Researcher: How does an antibody grip a surface where aromatic and aliphatic side chains lie among acidic ones? It has to cover the greasy parts without stranding a charge away from water.

Modeller: That is the problem at this largely helical site on ribonuclease P protein subunit p14-like, from Hydra vulgaris. Every structure and effect on binding here is computed by a predictive model, not measured.

Researcher: The target sequence is: MGKKKNVDNSITLLVHLELEDATQLTQFEYECAILSALESLHGQIGSAINFDIESYDQSFAKLTLNKSDMIKFWSALSLYGYYEGKRCAFRVAYDCQKINH

The starting Fv is: VH: EVQLQESGPSLVKPSQTLSLTCSVTGDSVASGYWSWIRKFPGNKLEYMGYIISTGLTIYHPSLKSRISITRDTSKNQYYLQLNSVTTEDTATYYCASILGGVWGAGTTVTVSS VL: DIVLTQSPATLSVTPGDSVSLSCRASQSVGNELHWYQQKSHESPRLLIKYATTRVSGIPSRFSGSGSGTDFTLSINSVETEDFGMYFCQQLFARLLTFGGGTKLEIK

In silico complex, binder last:
Amino acid sequence: MGKKKNVDNSITLLVHLELEDATQLTQFEYECAILSALESLHGQIGSAINFDIESYDQSFAKLTLNKSDMIKFWSALSLYGYYEGKRCAFRVAYDCQKINH
Amino acid sequence: EVQLQESGPSLVKPSQTLSLTCSVTGDSVASGYWSWIRKFPGNKLEYMGYIISTGLTIYHPSLKSRISITRDTSKNQYYLQLNSVTTEDTATYYCASILGGVWGAGTTVTVSS
Amino acid sequence: DIVLTQSPATLSVTPGDSVSLSCRASQSVGNELHWYQQKSHESPRLLIKYATTRVSGIPSRFSGSGSGTDFTLSINSVETEDFGMYFCQQLFARLLTFGGGTKLEIK
């Protein structure tokens, strides 16, 4: 296994989580919210999806994952509407600087 | 003040299931992040897994096929089940709150014939 | 898995000495690193959270520093009650891991 990742098979997403009371999560809690969304739609196959949090600040994260997982990942986050008894919204977008050829 | 206490058997035979209970006072098991950790002879610590507020569980990959963490919010308890134990599972088992950093006193479990 | 390597494995000192314990991560964990103390026959006690923040009730002789991959726990003027095991633990990745520990013992 080489030390350098093959970035041609990866994609970077910008992910923002809003909670109805504007609570700010720690990075650990934020990752757990993402995992909960993935499991909610896809079960253990969803929560087994590998992703890396490249940066995290105040409920905004830059995430890297395998392109083959993007549709499952994006759909699970987009459909997730409640977290810990609160309405929530994940807002997902491409990182335009990483998507371009 | 948050307090955690483990309970369960101190001796389990190989191939049996190890079952432990963590009783929590001063905080709700229904909210927060609750783990099982074990300390092997030789002082190595291992996170076995945890259960979070949504009921999602995360397990150590080496244990995934034989571990279960569950909770009962009405009793304010959460549980460990470890199936098909071997002598390599001999350890001191702790329950702990992940973000609060509070641990139970620990319970030593020996797996022996 | 994020591997945390603690050094030295054993540190023998006289009360009153000042010491530094090292924890190195196999990849950056930002500031998501905690330090625990465990004395014989006791449960671990959280000393430092998020690399540098001393927990309420922990004596001021304990301090943490570092970020990314290199972290240090410093004990200024070791007291007899400080002997025991010290562990670092990362919360950066969902698979939470501990270092192998440093034993602080009397010389």
């Amino acid at each position: 296994m080489g030390k350098k990742k093959n970035v041609d098979n990866s994609i970077t997403l910008l992910v923002h989580l809003e909670l109805e009371d504007a609570t700010q999560l720690t990075q650990f809690e934020y990752e757990c919210a993402i995992l909960s969304a993935l499991e909610s739609l896809h079960g253990q196959i969803g929560s087994a999806i590998n992703f890396d949090i490249e940066s995290y600040d105040q409920s905004f994260a830059k995430l890297t994952l395998n392109k083959s997982d993007m549709i499952k990942f994006w759909s699970a986050l987009s459909l997730y509407g409640y977290y810990e008894g609160k309405r929530c919204a994940f807002r997902v977008a491409y990182d335009c600087q990483k998507i371009n050829h | 003040e948050v307090q955690l206490q483990e309970s369960g058997p101190s001796l389990v035979k190989p191939s049996q299931t190890l079952s432990l209970t963590c009783s929590v006072t001063g905080d709700s098991v229904a909210s927060g992040y609750w783990s099982w950790i074990r300390k092997f002879p030789g002082n190595k610590l291992e996170y076995m897994g945890y259960i979070i507020s949504t009921g999602l569980t995360i397990y150590h990959p080496s244990l995934k096929s034989r571990i279960s963490i569950t909770r009962d919010t009405s009793k304010n308890q959460y549980y460990l089940q470890l199936n098909s134990v071997t002598t390599e599972d001999t350890a001191t088992y702790y329950c702990a709150s992940i973000l609060g950093g509070v641990w139970g006193a620990g319970t030593t479990v020996t797996v022996s014939s | 898995d994020i591997v945390l390597t603690q050094s030295p494995a054993t540190l023998s000192v006289t009360p009153g000495d000042s010491v530094s314990l090292s924890c190195r991560a196999s990849q950056s964990v930002g500031n998501e690193l905690h330090w625990y103390q465990q004395k014989s026959h006791e449960s671990p006690r959280l000393l430092i959270k998020y690399a540098t923040t001393r927990v309420s009730g922990i004596p001021s002789r304990f301090s943490g520093s570092g970020s990314g991959t290199d972290f240090t726990l410093s004990i200024n003027s070791v007291e007899t009650e400080d002997f025991g095991m010290y562990f670092c633990q990362q919360l950066f990745a969902r698979l939470l891991t501990f270092g192998g520990g440093t034993k602080l013992e009397i010389k």

Modeller: Numbering is sequential along each chain. Binder residues carry VH or VL; all others belong to the target.

Researcher: The first variant combines VH I98V and VL R94K. The isoleucine rests on F28, while the arginine touches L35 and hydrogen-bonds to the S47 and I49 backbone. What happens?

Modeller: Predicted affinity increases, making this the baseline. Valine keeps the F28 contact, lysine meets E31 and bonds to it through its own backbone, and VL F92 gains a backbone bond with F28. CDR-L3 may sit better, but neither substitution is isolated.

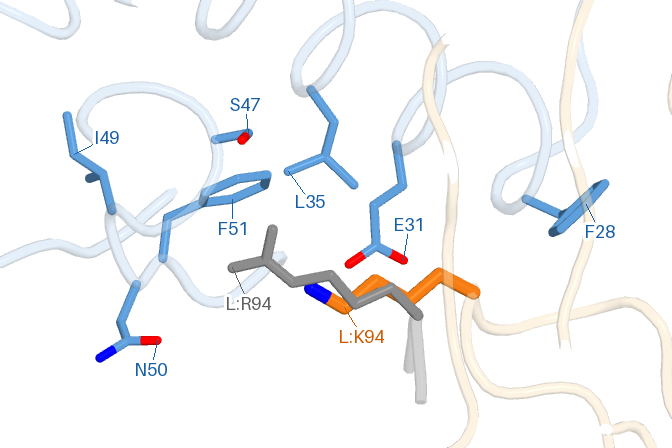
VL R94K near E31, L35 and I49, with the old side chain gray, the new orange and target residues blue. Throughout, dashed lines are the polar contacts of just the one model drawn; the discussion ignores those that don't recur across predictions.

Researcher: What about VH Y33D, VH Y50R and VL L91A? All three old residues touch F28, and VH Y33 also meets C32 and bonds to Y83.

Modeller: The variant comes out far behind in the prediction, with no reliable placement. Two new charges and less hydrocarbon probably suit the F28 ring poorly.

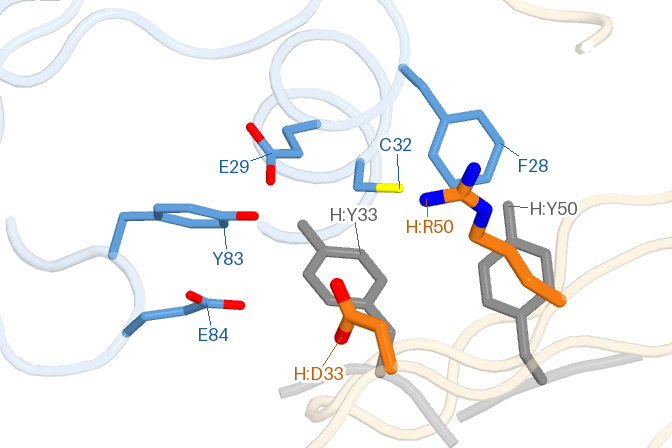
VH Y33D and VH Y50R near F28, C32 and Y83.

Researcher: And VH Y33L with VH T54N? That threonine bonds to S36 and lies against Y83.

Modeller: Predicted affinity decreases sharply. Leucine retains F28 but loses C32 and Y83, while asparagine bonds to the S36 backbone. Both let go of Y83, a plausible cause.

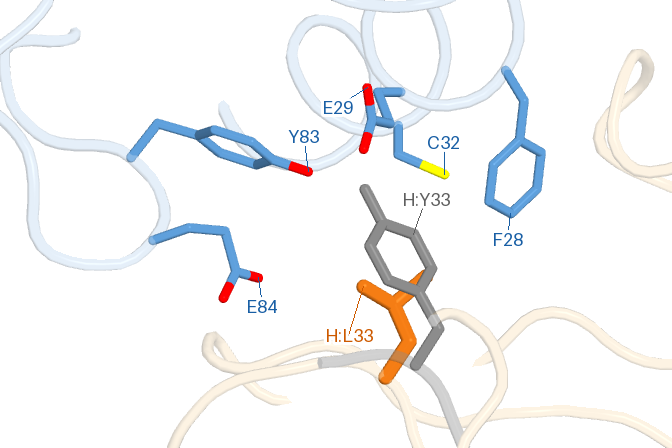
VH Y33L near F28, C32 and Y83.

Researcher: VL L96 in CDR-L3 also leans on F28. How does VL L96H fare alone?

Modeller: It falls far behind in the prediction. Histidine still touches F28, but VL L91 and VL F92 lose their contacts with it. A polar ring seems a poor replacement for leucine here.

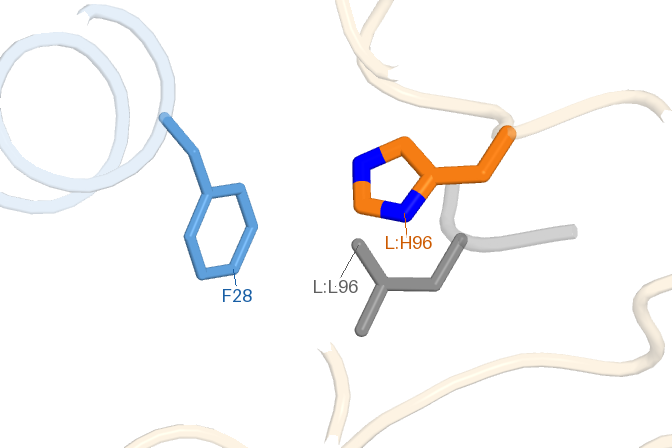
VL L96H beside F28.

Researcher: VL F92D replaces a residue that lies against Q27 and shares a backbone bond with F28. What follows?

Modeller: Predicted affinity increases, and the substitution joins the baseline. The aspartate sits near E31, an unfavorable pairing of like charges, but VL E32 now bonds to the Q27 and F28 backbone. The benefit is probably indirect, through that rearrangement.

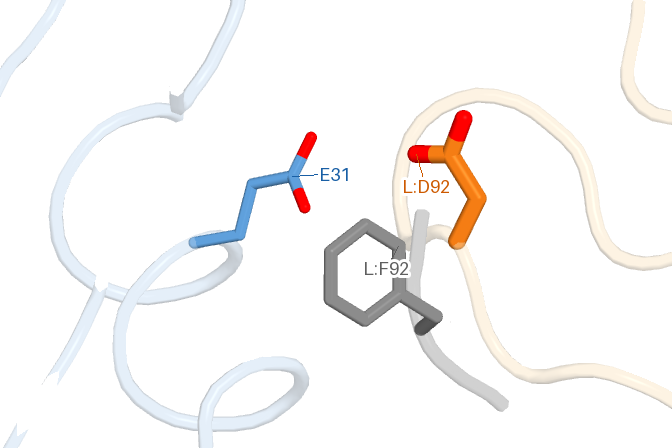
VL F92D near E31, with the old binder laid onto the new pose.

Researcher: What does VH I58V do, where the isoleucine only grazes L35?

Modeller: Predicted affinity is essentially unchanged, so the baseline stays. Valine grazes L35 too, suggesting the missing methyl matters little, although a salt bridge between VL K94 and E31 disappears.

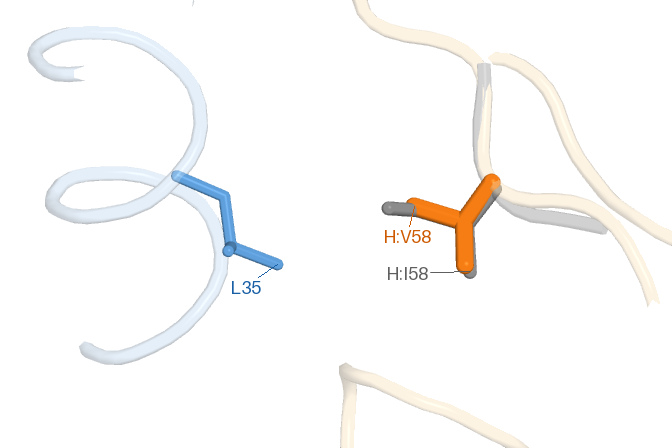
VH I58V beside L35.

Researcher: Take VH Y50M with VL D92R. The tyrosine covers F28 and C32, and the aspartate neighbors E31.

Modeller: That pair comes out behind in the prediction. Arginine bonds to Q27 and, backbone to backbone, to F28, but VL E32 loses its hold on F28, and methionine misses C32. Those losses may outweigh removing the repulsion.

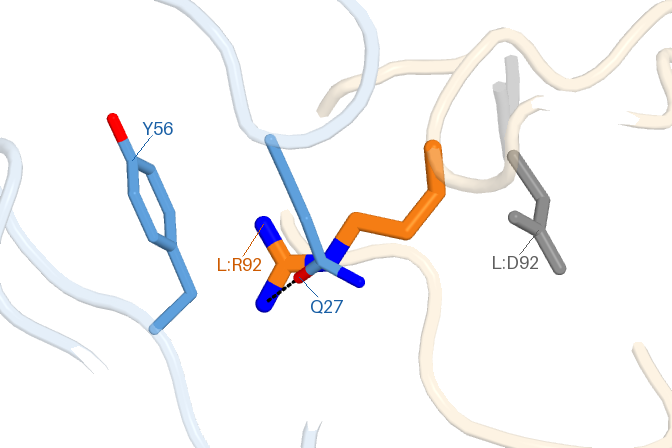
VL D92R near Q27 and Y56, with the old binder laid onto the new pose.

Researcher: Suppose the same aspartate changes through VL D92S, while VH V98G removes a side chain touching F28?

Modeller: Predicted affinity decreases steeply, and no dependable pose emerges. Glycine could leave a cavity or loosen CDR-H3, though serine may share the blame.

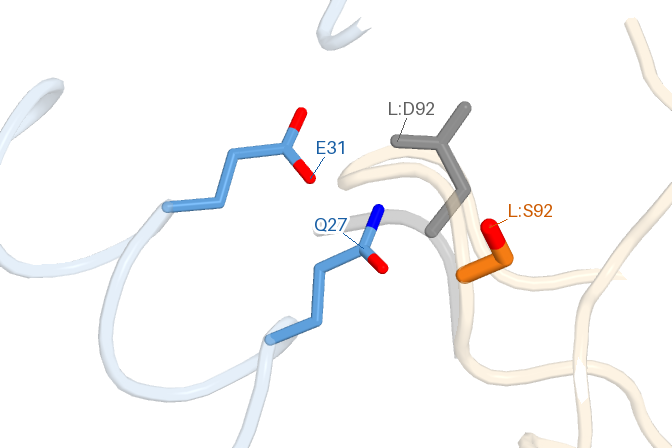
VL D92S near Q27 and E31, with the variant laid onto the earlier design's pose.

Researcher: How about VH T54Y, VH L56I and VL A93S? The threonine engages S36 and Y83, the leucine L35 and E39, and the alanine F28 and E31.

Modeller: Together they land far behind in the prediction, with the binding geometry uncertain. Tyrosine may be too bulky for the threonine's place, but there are no contacts to confirm that.

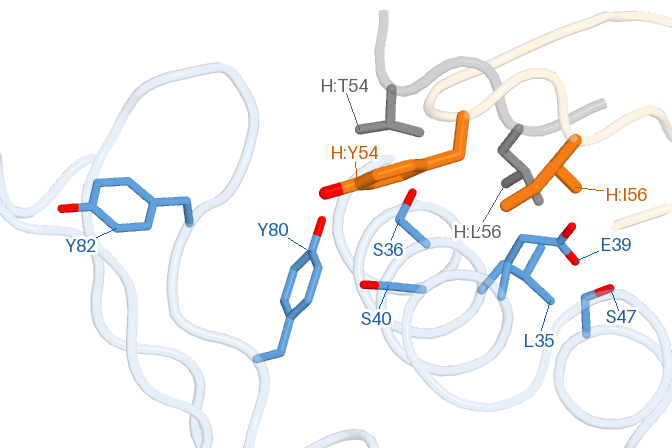
VH L56I and VH T54Y near L35, S36 and E39.

Researcher: VH T54S and VL L96A shorten that threonine and the leucine against F28. What is the result?

Modeller: Predicted affinity decreases. Serine keeps the S36 bond without the packing, alanine no longer holds F28, and VH L99 loses F28 and E29. Reduced nonpolar contact is the likely cost.

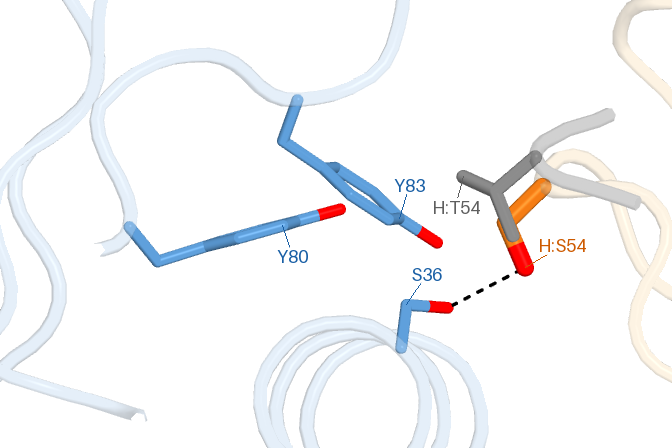
VH T54S near S36, Y80 and Y83.

Researcher: Consider VL E32L with VL K94Y. The glutamate bonds to the Q27 and F28 backbone; the lysine pairs with E31 and bonds to the F51 backbone.

Modeller: The prediction puts this far behind. Tyrosine spreads over L35, I49, N50 and F51, but the salt bridge goes, and leucine merely touches Q27. Its side chain cannot hydrogen-bond, and the added packing apparently fails to repay the lost polar contacts.

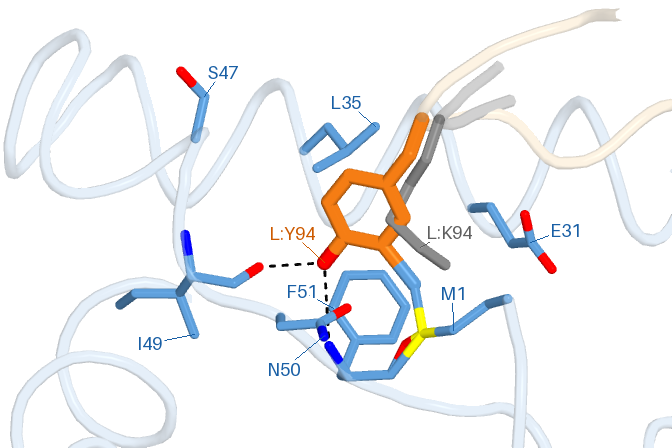
VL K94Y near E31, L35, I49 and F51.

Researcher: What if the leucine against F28 changes through VL L96E?

Modeller: Predicted affinity decreases. Glutamate hardly reaches F28, and VL E32 loses contacts with Q27 and F28. As with histidine, polarity seems unwelcome here.

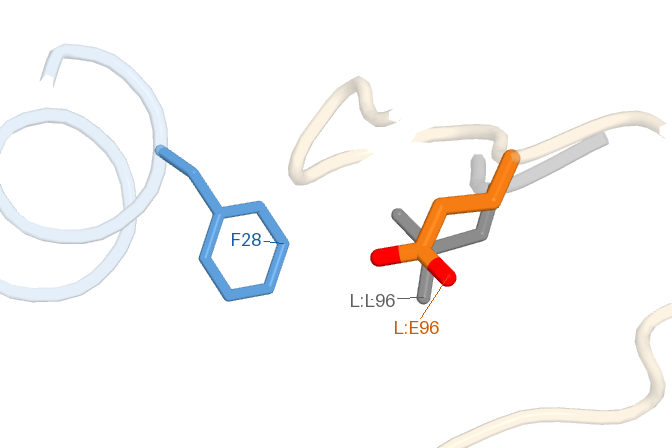
VL L96E beside F28.

Researcher: And VH Y50G, VH L99K and VL A93F? Each old residue touches F28, along with C32, E29 and E31 respectively.

Modeller: There is a large decrease in predicted affinity, and the pose is unresolved. A hole, a charge and extra bulk arrive around one ring, and any could be responsible.

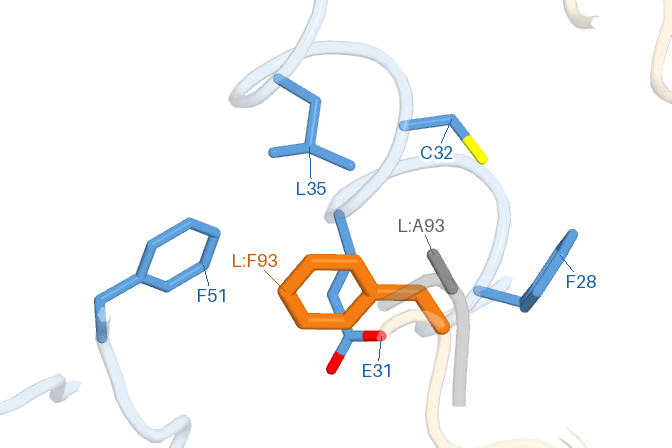
VL A93F near F28, E31 and C32.

Researcher: VH V29I, VH G100E and VL V29R all replace residues with no persistent target contact. How do they do?

Modeller: They come out ahead in the prediction, and all enter the baseline. Only the arginine brushes the target, at Q27, while VL E32 loses F28 and VL K94 loses its salt bridge. The contacts do not explain the gain.

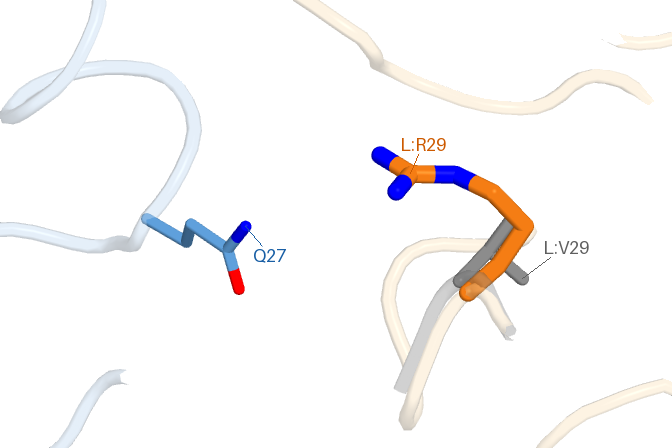
VL V29R beside Q27.

Researcher: What of VL Y50I with VL K94S? The tyrosine touches T26; the lysine now lies on L35 and F51 and bonds to the I49 backbone.

Modeller: The prediction is about level, so the baseline stands. Neither new residue keeps a steady contact, while VL E32 regains its F28 backbone bond. The lost contacts appear dispensable or compensated.

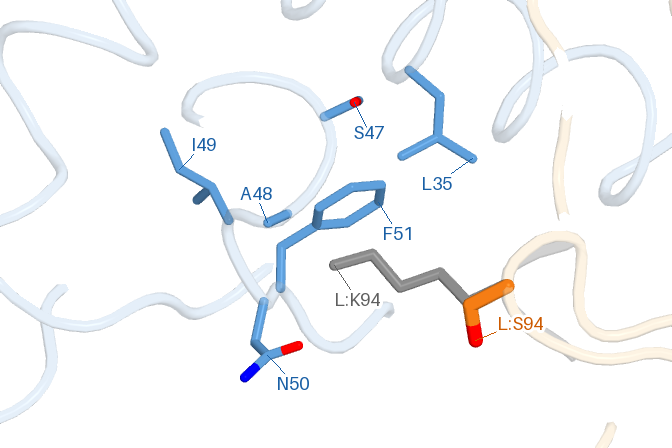
VL K94S near L35, I49 and F51.

Researcher: VH I52N and VL L96F replace an isoleucine skimming C32, S36 and Y83 and the leucine on F28. Where does that lead?

Modeller: Predicted affinity decreases. Asparagine bonds to S36 and phenylalanine meets F28, but VH L99 loses E29. The new bond may not repay taking an amide out of water, or the ring may crowd its neighbors.

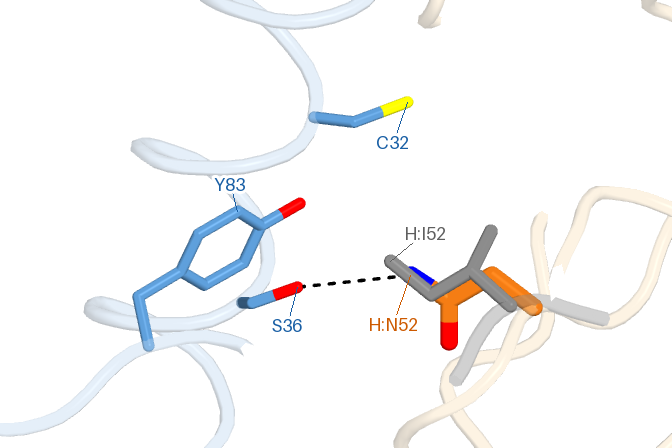
VH I52N near C32, S36 and Y83.

Researcher: How do VH Y50R, VH I58T and VL L91F fare? The tyrosine contacts F28 and C32, the isoleucine now rests on L35, and the leucine touches F28.

Modeller: They come out behind in the prediction. Arginine and phenylalanine both reach F28, but arginine misses C32, threonine only skims L35, and VH V98 loses F28. Poorer hydrophobic fit is a reasonable inference.

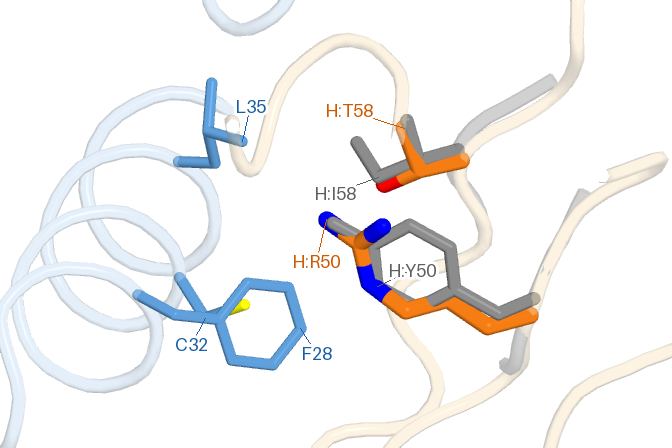
VH Y50R and VH I58T near F28, C32 and L35.

Researcher: Which design is best overall?

Modeller: The one carrying VH V29I, VH I98V, VH G100E, VL V29R, VL F92D and VL R94K. It comes out far ahead of the start in the prediction, with a confidently modelled interface. Its sequence is: VH: EVQLQESGPSLVKPSQTLSLTCSVTGDSIASGYWSWIRKFPGNKLEYMGYIISTGLTIYHPSLKSRISITRDTSKNQYYLQLNSVTTEDTATYYCASVLEGVWGAGTTVTVSS VL: DIVLTQSPATLSVTPGDSVSLSCRASQSRGNELHWYQQKSHESPRLLIKYATTRVSGIPSRFSGSGSGTDFTLSINSVETEDFGMYFCQQLDAKLLTFGGGTKLEIK

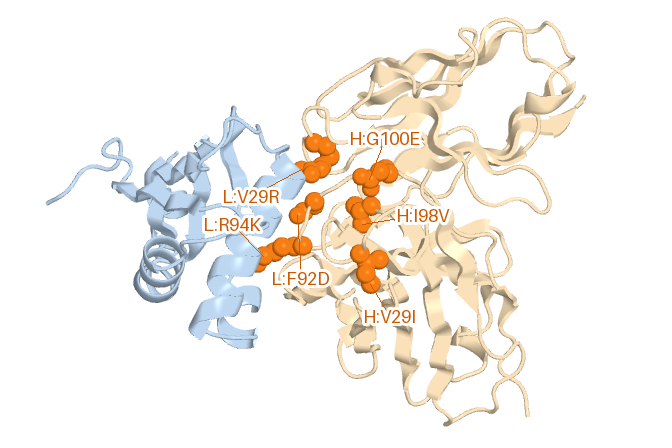
The final complex, with the target pale blue, the binder pale orange and side chains that differ from the start as orange spheres.

Researcher: So what does this target want from a binder?

Modeller: The predictions favor an uncharged, closely fitted pocket around F28: tyrosines at VH 33 and VH 50, which also reach C32, and aliphatic side chains at VH 98, VH 99, VL 91, VL 93 and VL 96. The evidence is cleanest for leucine at VL 96, since the others change only in combinations.

Around that pocket, they favor VH L56 against L35 and hydrogen bonds from VH Y33 to Y83, VH T54 to S36 and VL E32 to the Q27 backbone. VH S53 also bonds to E84, though no variant tests it. Aspartate is preferred to phenylalanine at VL 92 despite nearby E31, while VH 58, VL 50 and VL 94 allow some variation. The predictions argue against putting charge into the F28 pocket, hollowing it out, or adding bulk to its lining.